Q: A tyrosine on a strand, with arginines nearby, marks this site on 50S ribosomal protein L19 from Candidatus Rokubacteria bacterium.

The target sequence is MAKPKPEKKPATPATSRVLPMELKIGDRLVDETGEREVVGRPYTTAGGKNVRVRVQRIGEPGSRHLRTWGAHERISVKRTTAEEGKR

The starting minibinder is GLVEQVIYNARMIDQPFGEIATIKDLIIELAEELRAVRRARRPDLAVARSKIAQIREMARDIPDNSYEIGVYKRRILELLRRIERAVENGEFDN

Structure prediction before any mutation:
Amino acid sequence: MAKPKPEKKPATPATSRVLPMELKIGDRLVDETGEREVVGRPYTTAGGKNVRVRVQRIGEPGSRHLRTWGAHERISVKRTTAEEGKR
Amino acid sequence: GLVEQVIYNARMIDQPFGEIATIKDLIIELAEELRAVRRARRPDLAVARSKIAQIREMARDIPDNSYEIGVYKRRILELLRRIERAVENGEFDN
Repeated sequence: MAKPKPEKKPATPATSRVLPMELKIGDRLVDETGEREVVGRPYTTAGGKNVRVRVQRIGEPGSRHLRTWGAHERISVKRTTAEEGKR
Repeated sequence: GLVEQVIYNARMIDQPFGEIATIKDLIIELAEELRAVRRARRPDLAVARSKIAQIREMARDIPDNSYEIGVYKRRILELLRRIERAVENGEFDN
């Protein structure tokens, strides 16, 4: 039984999938139109069926707006943490 | 001023935790940002209108679970209408 070795280092800095209520300020939302940053705490509406989150385009505070997801949608995010020590 | 009255009425919503507390805190934060736009050397009115619209959406999301909460919700919505008119008329700080 030959086992191919397509094994490569996993993409360690890969995006995570989270629920909209798990979003935190500073999270980056990645989609085909560019990156957005979460700038406000999530809250539910429509009896808990929807979640609204205040977001903006990176570096554009004038682009802040509310975005809505279904509460059970999974969202791809990049969460910025302290980088590894640079020494 | 009108923006300060938005902040006052949002603070009167006596909800320390939960969904309504989150919404009112966001309204207060955004109203403070709107006040900062007003105080800028050259206020960006498009930014002001965008913040007014965001506050309005958040206020509309406040559940009408009690008459007291409904009163403050309606007051905030009315104040936002007055602020929006002031922006349109070149009197943002009325």

How do they meet?

A: The binder's second and third helices lie against target Y43 and the surrounding strands and loops. Every structure and outcome here is computed, and none comes from measurement.

Q: Binder L26, on helix 2, rests against target Y43. Does L to I at position 26 improve complementarity?

A: No, predicted binding worsens, and no reliable pose emerges. Isoleucine branches nearer the backbone, which may spoil the fit against the ring.

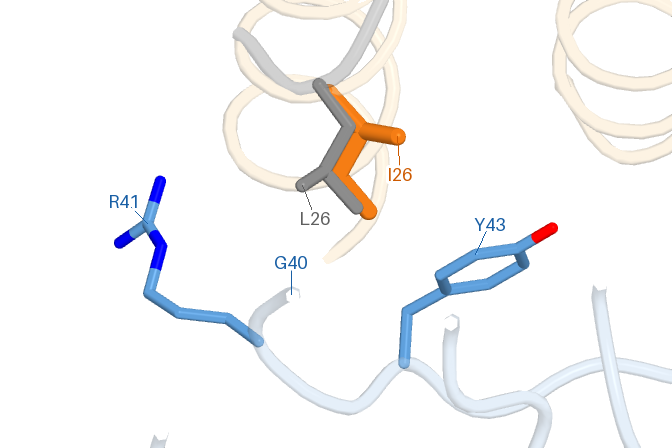
L to I at position 26 is overlaid on the earlier pose, with the old side chain gray, the new one orange and target G40, R41 and Y43 blue. In every panel, a dashed line is a polar contact in that particular model; only those that persist from model to model count as bonds in the text.

Q: Binder D61, on helix 3, hydrogen-bonds to target Y43 and forms a salt bridge with target R52, packing against both. How does D to N at position 61 change binding?

A: It sharply erodes predicted binding, leaving the placement uncertain. Asparagine is similar in size but neutral, so the charge probably matters.

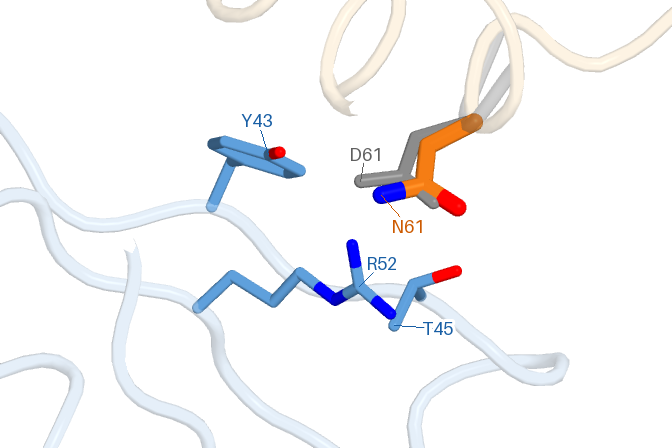
D to N at position 61 is overlaid on the earlier pose beside target Y43, T45 and R52.

Q: Binder T22 only grazes target R41, P42 and Y43. How does T to Y at position 22 stack up against the working design?

A: Behind it, in the predictions. The new contacts are unclear, but there may be too little room for a ring.

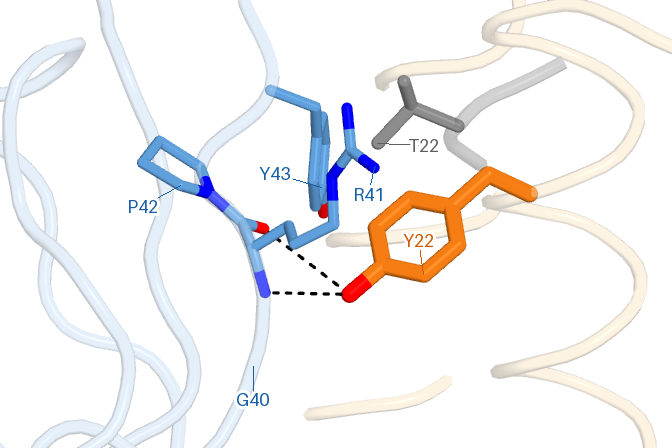
T to Y at position 22 appears with target G40, R41, P42 and Y43.

Q: Returning to binder L26 and its contact with target Y43, does L to F at position 26 weaken binding?

A: Yes, it is predicted to, with no dependable pose. Since isoleucine also falls short, hydrophobicity alone seems insufficient here.

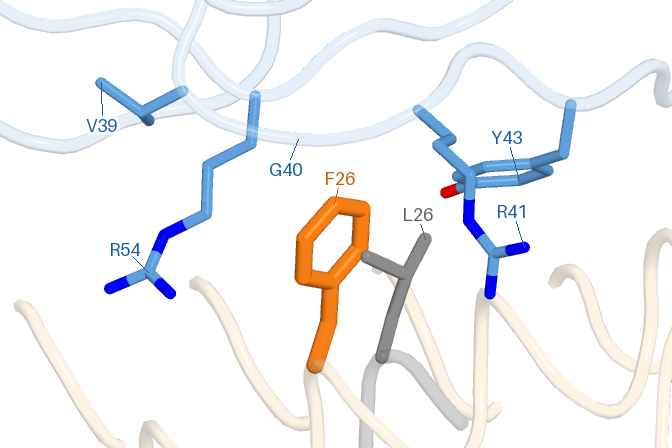
L to F at position 26 appears with target R41, Y43 and R54.

Q: Binder D25 forms a salt bridge with R41 in a target loop. Does D to F at position 25 improve binding, or is it a liability?

A: It is a large predicted liability. The geometry is unresolved, but phenylalanine cannot pair with arginine's charge, a likely cost.

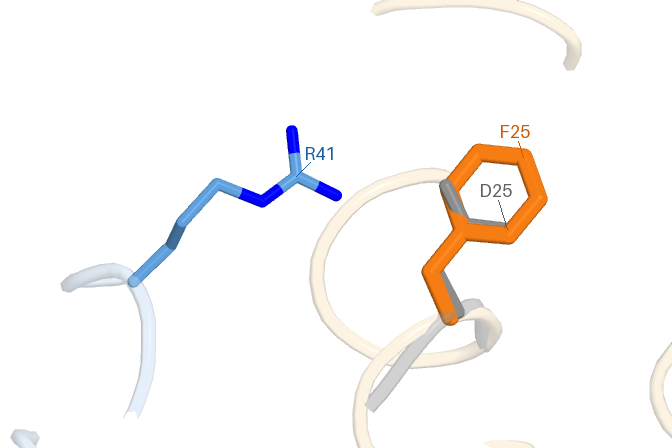
D to F at position 25 is overlaid on the earlier pose beside target R41.

Q: Binder M58, on helix 3, lies against target R54 and L66. Does M to L at position 58 improve the fit?

A: No, modelled binding is far worse, without a trustworthy pose. Methionine's longer, flexible chain may reach where branched leucine cannot.

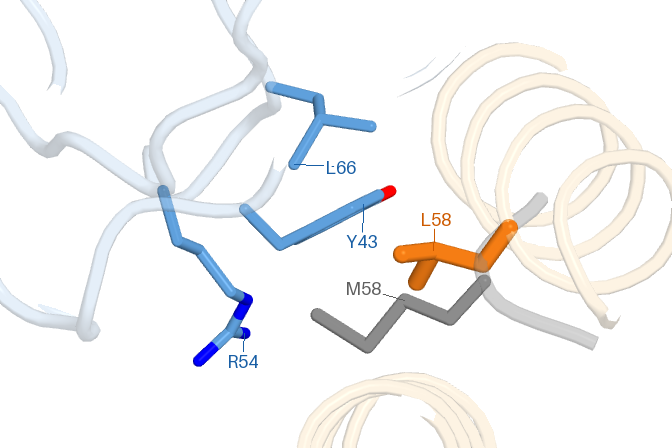
M to L at position 58 appears with target Y43, R54 and L66.

Q: Binder I23 also touches target Y43. Briefly, what does I to A at position 23 do?

A: It greatly erodes predicted binding. No clear arrangement emerges, but alanine presumably leaves too little surface against the tyrosine.

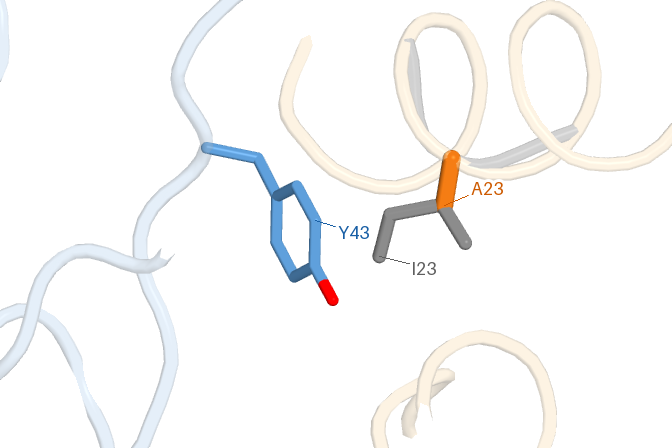
I to A at position 23 is overlaid on the earlier pose beside target Y43.

Q: Binder E19, on helix 2, touches and hydrogen-bonds to target T44. How does E to S at position 19 compare with the working design?

A: It comes out ahead on predicted binding and is carried forward. Serine hydrogen-bonds to both the backbone and side chain of target T44, and binder T22 now packs against target Y43. The shorter residue may let the helix settle closer.

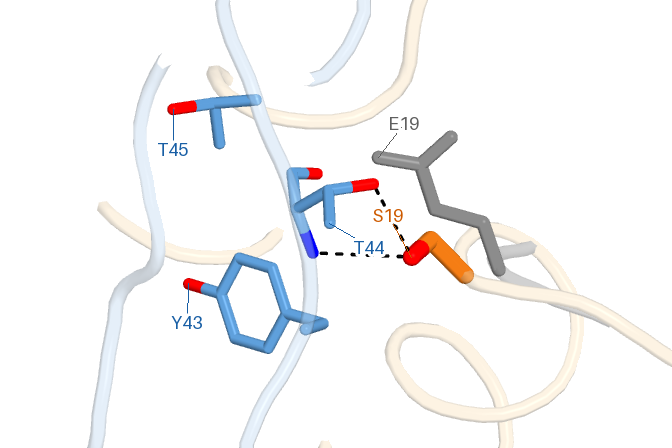
E to S at position 19 appears with target Y43, T44 and T45.

Q: With binder I23 against target Y43, does I to W at position 23 weaken binding?

A: Yes, predicted binding drops steeply, and the pose is uncertain. Alanine seems too small and tryptophan too bulky, suggesting a snug space.

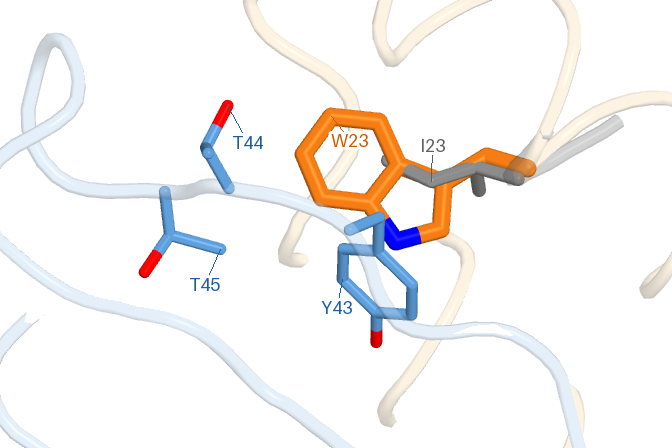
I to W at position 23 is overlaid on the earlier pose beside target Y43, T44 and T45.

Q: Binder D61 now touches target Y43 and T45, keeping its hydrogen bond to Y43 and salt bridge to R52. Is D to W at position 61 an improvement or a liability?

A: A severe liability, as computed, with no convincing pose. Tryptophan removes the charge and adds bulk, and either could hurt.

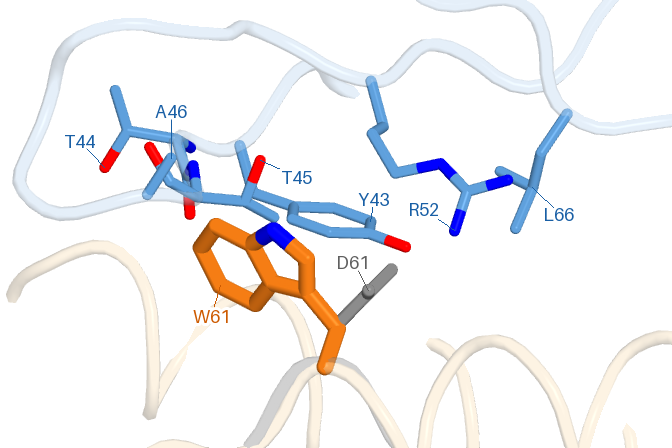
D to W at position 61 is overlaid on the earlier pose near target Y43, T45, R52 and L66.

Q: Given those same aspartate contacts, does D to Y at position 61 improve complementarity?

A: No, predicted binding is much worse, and the contacts cannot be assigned. A hydroxyl is apparently no substitute for a carboxylate beside target R52.

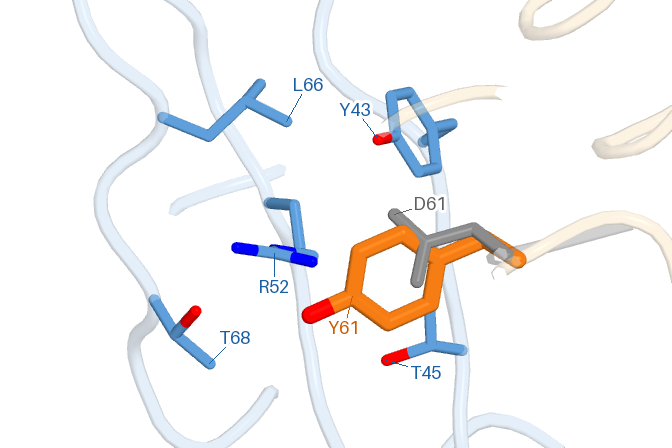
D to Y at position 61 is overlaid on the earlier pose near target Y43, T45, R52 and L66.

Q: Binder Q54, on helix 3, hydrogen-bonds to target R54. How does Q to E at position 54 change binding?

A: It boosts predicted binding and joins S19 in the working design. Glutamate forms a salt bridge with target R54 and packs against it and target H65. Adding a complementary charge with little change in shape probably explains the gain.

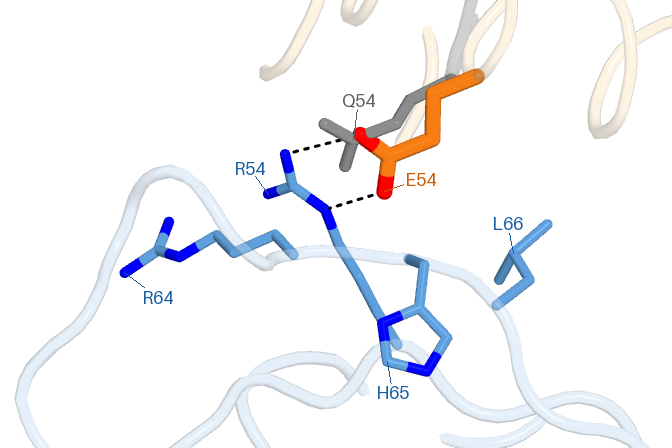
Q to E at position 54 appears with target R54, R64, H65 and L66.

Q: Binder D61 still engages target Y43, T45 and R52. How does D to W at position 61 stack up against this updated working design?

A: Far behind in the predictions, again without a reliable pose. The added acid at binder position 54 does not seem to make this one dispensable.

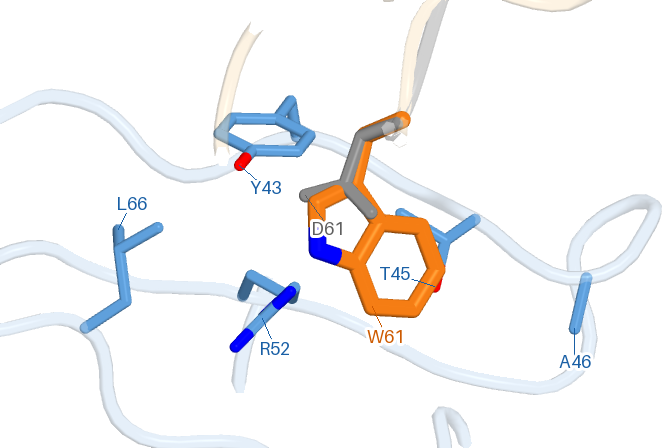
D to W at position 61 is overlaid on the earlier pose near target Y43, T45, A46 and R52.

Q: Binder A53 makes no consistent contact with the target. Does A to E at position 53 weaken binding?

A: No, predicted binding looks about the same, and alanine stays. Glutamate finds no lasting partner either, suggesting that extra negative charge needs the right placement to help.

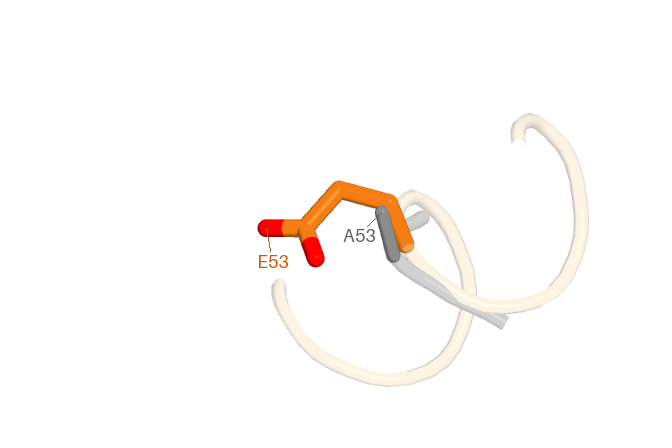
A to E at position 53 appears with no target residue near enough to draw.

Q: Binder S19 touches target Y43 and hydrogen-bonds to target T44's backbone and side chain. Does S to M at position 19 help, or is it a liability?

A: It is a predicted liability, so serine stays. Methionine rests on target T44 without those hydrogen bonds. Their loss likely outweighs a new contact between binder E54 and target L66.

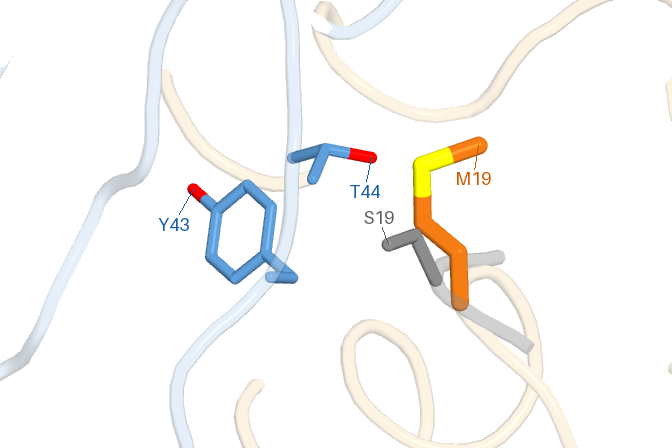
S to M at position 19 appears with target Y43 and T44.

Q: Binder E57, on helix 3, lies against target R52 and L66, forming a salt bridge with the arginine. Does E to Q at position 57 improve complementarity?

A: Yes, predicted binding improves, and the mutation is kept. Glutamine retains the packing without the salt bridge, while binder M58 gains contact with target Y43 and binder D61 gains a hydrogen bond to target T45. Perhaps removing a neighboring negative charge lets D61 sit better.

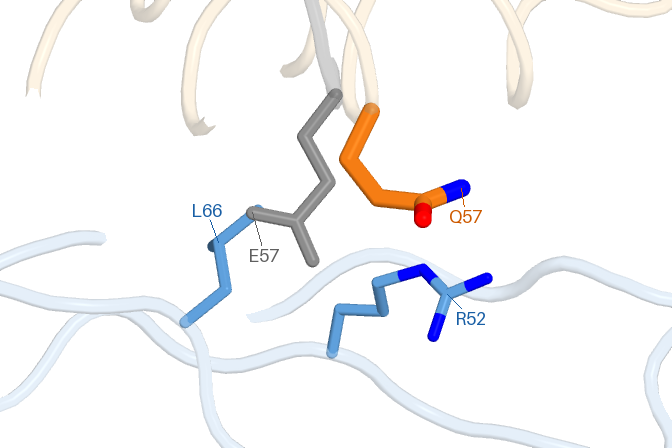
E to Q at position 57 appears with target R52 and L66.

Q: Binder L26 still rests on target Y43. What does L to V at position 26 do to binding?

A: This step erodes predicted binding heavily, so leucine stays. Valine touches target R54 instead, and binder D61 loses its hydrogen bond to target T45. Together with isoleucine and phenylalanine, this suggests that leucine's particular shape matters.

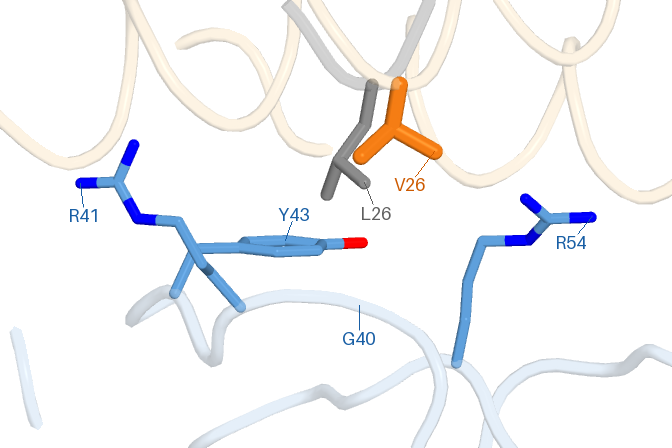
L to V at position 26 appears with target G40, R41, Y43 and R54.

Q: Which design ranks best overall?

A: The one combining E to S at position 19, Q to E at position 54 and E to Q at position 57. Its predicted binding is far better than the start's, and its interface is modelled with confidence.

Its sequence is GLVEQVIYNARMIDQPFGSIATIKDLIIELAEELRAVRRARRPDLAVARSKIAEIRQMARDIPDNSYEIGVYKRRILELLRRIERAVENGEFDN

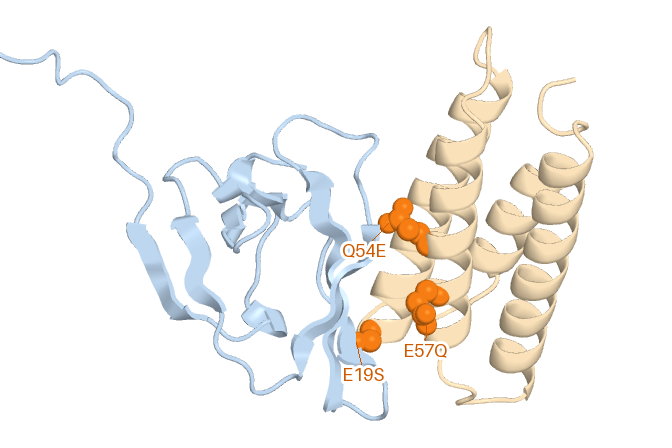
The whole final complex shows the target in pale blue and the binder in pale orange, with side chains that differ from the start as orange spheres.

Q: What does this target want from a binder?

A: The predictions favor close packing around target Y43 from binder T22, I23, L26 and M58, with a small hydrogen-bonding serine at position 19 beside target T44. They favor acids that meet arginines: binder D25 with target R41 in the starting pose, binder E54 with target R54, and binder D61 with target R52. At binder position 57, however, neutral glutamine is preferred. Binder L30 and E33 also contact target R54, and binder K51 puts a like charge near it, but none of these is varied.

The predictions argue against removing the charge at binder position 25 or 61, placing large rings at 22, 23 or 26, shrinking 23 or lengthening 19. Even conservative hydrophobic swaps at 26 and 58 are expected to cost binding.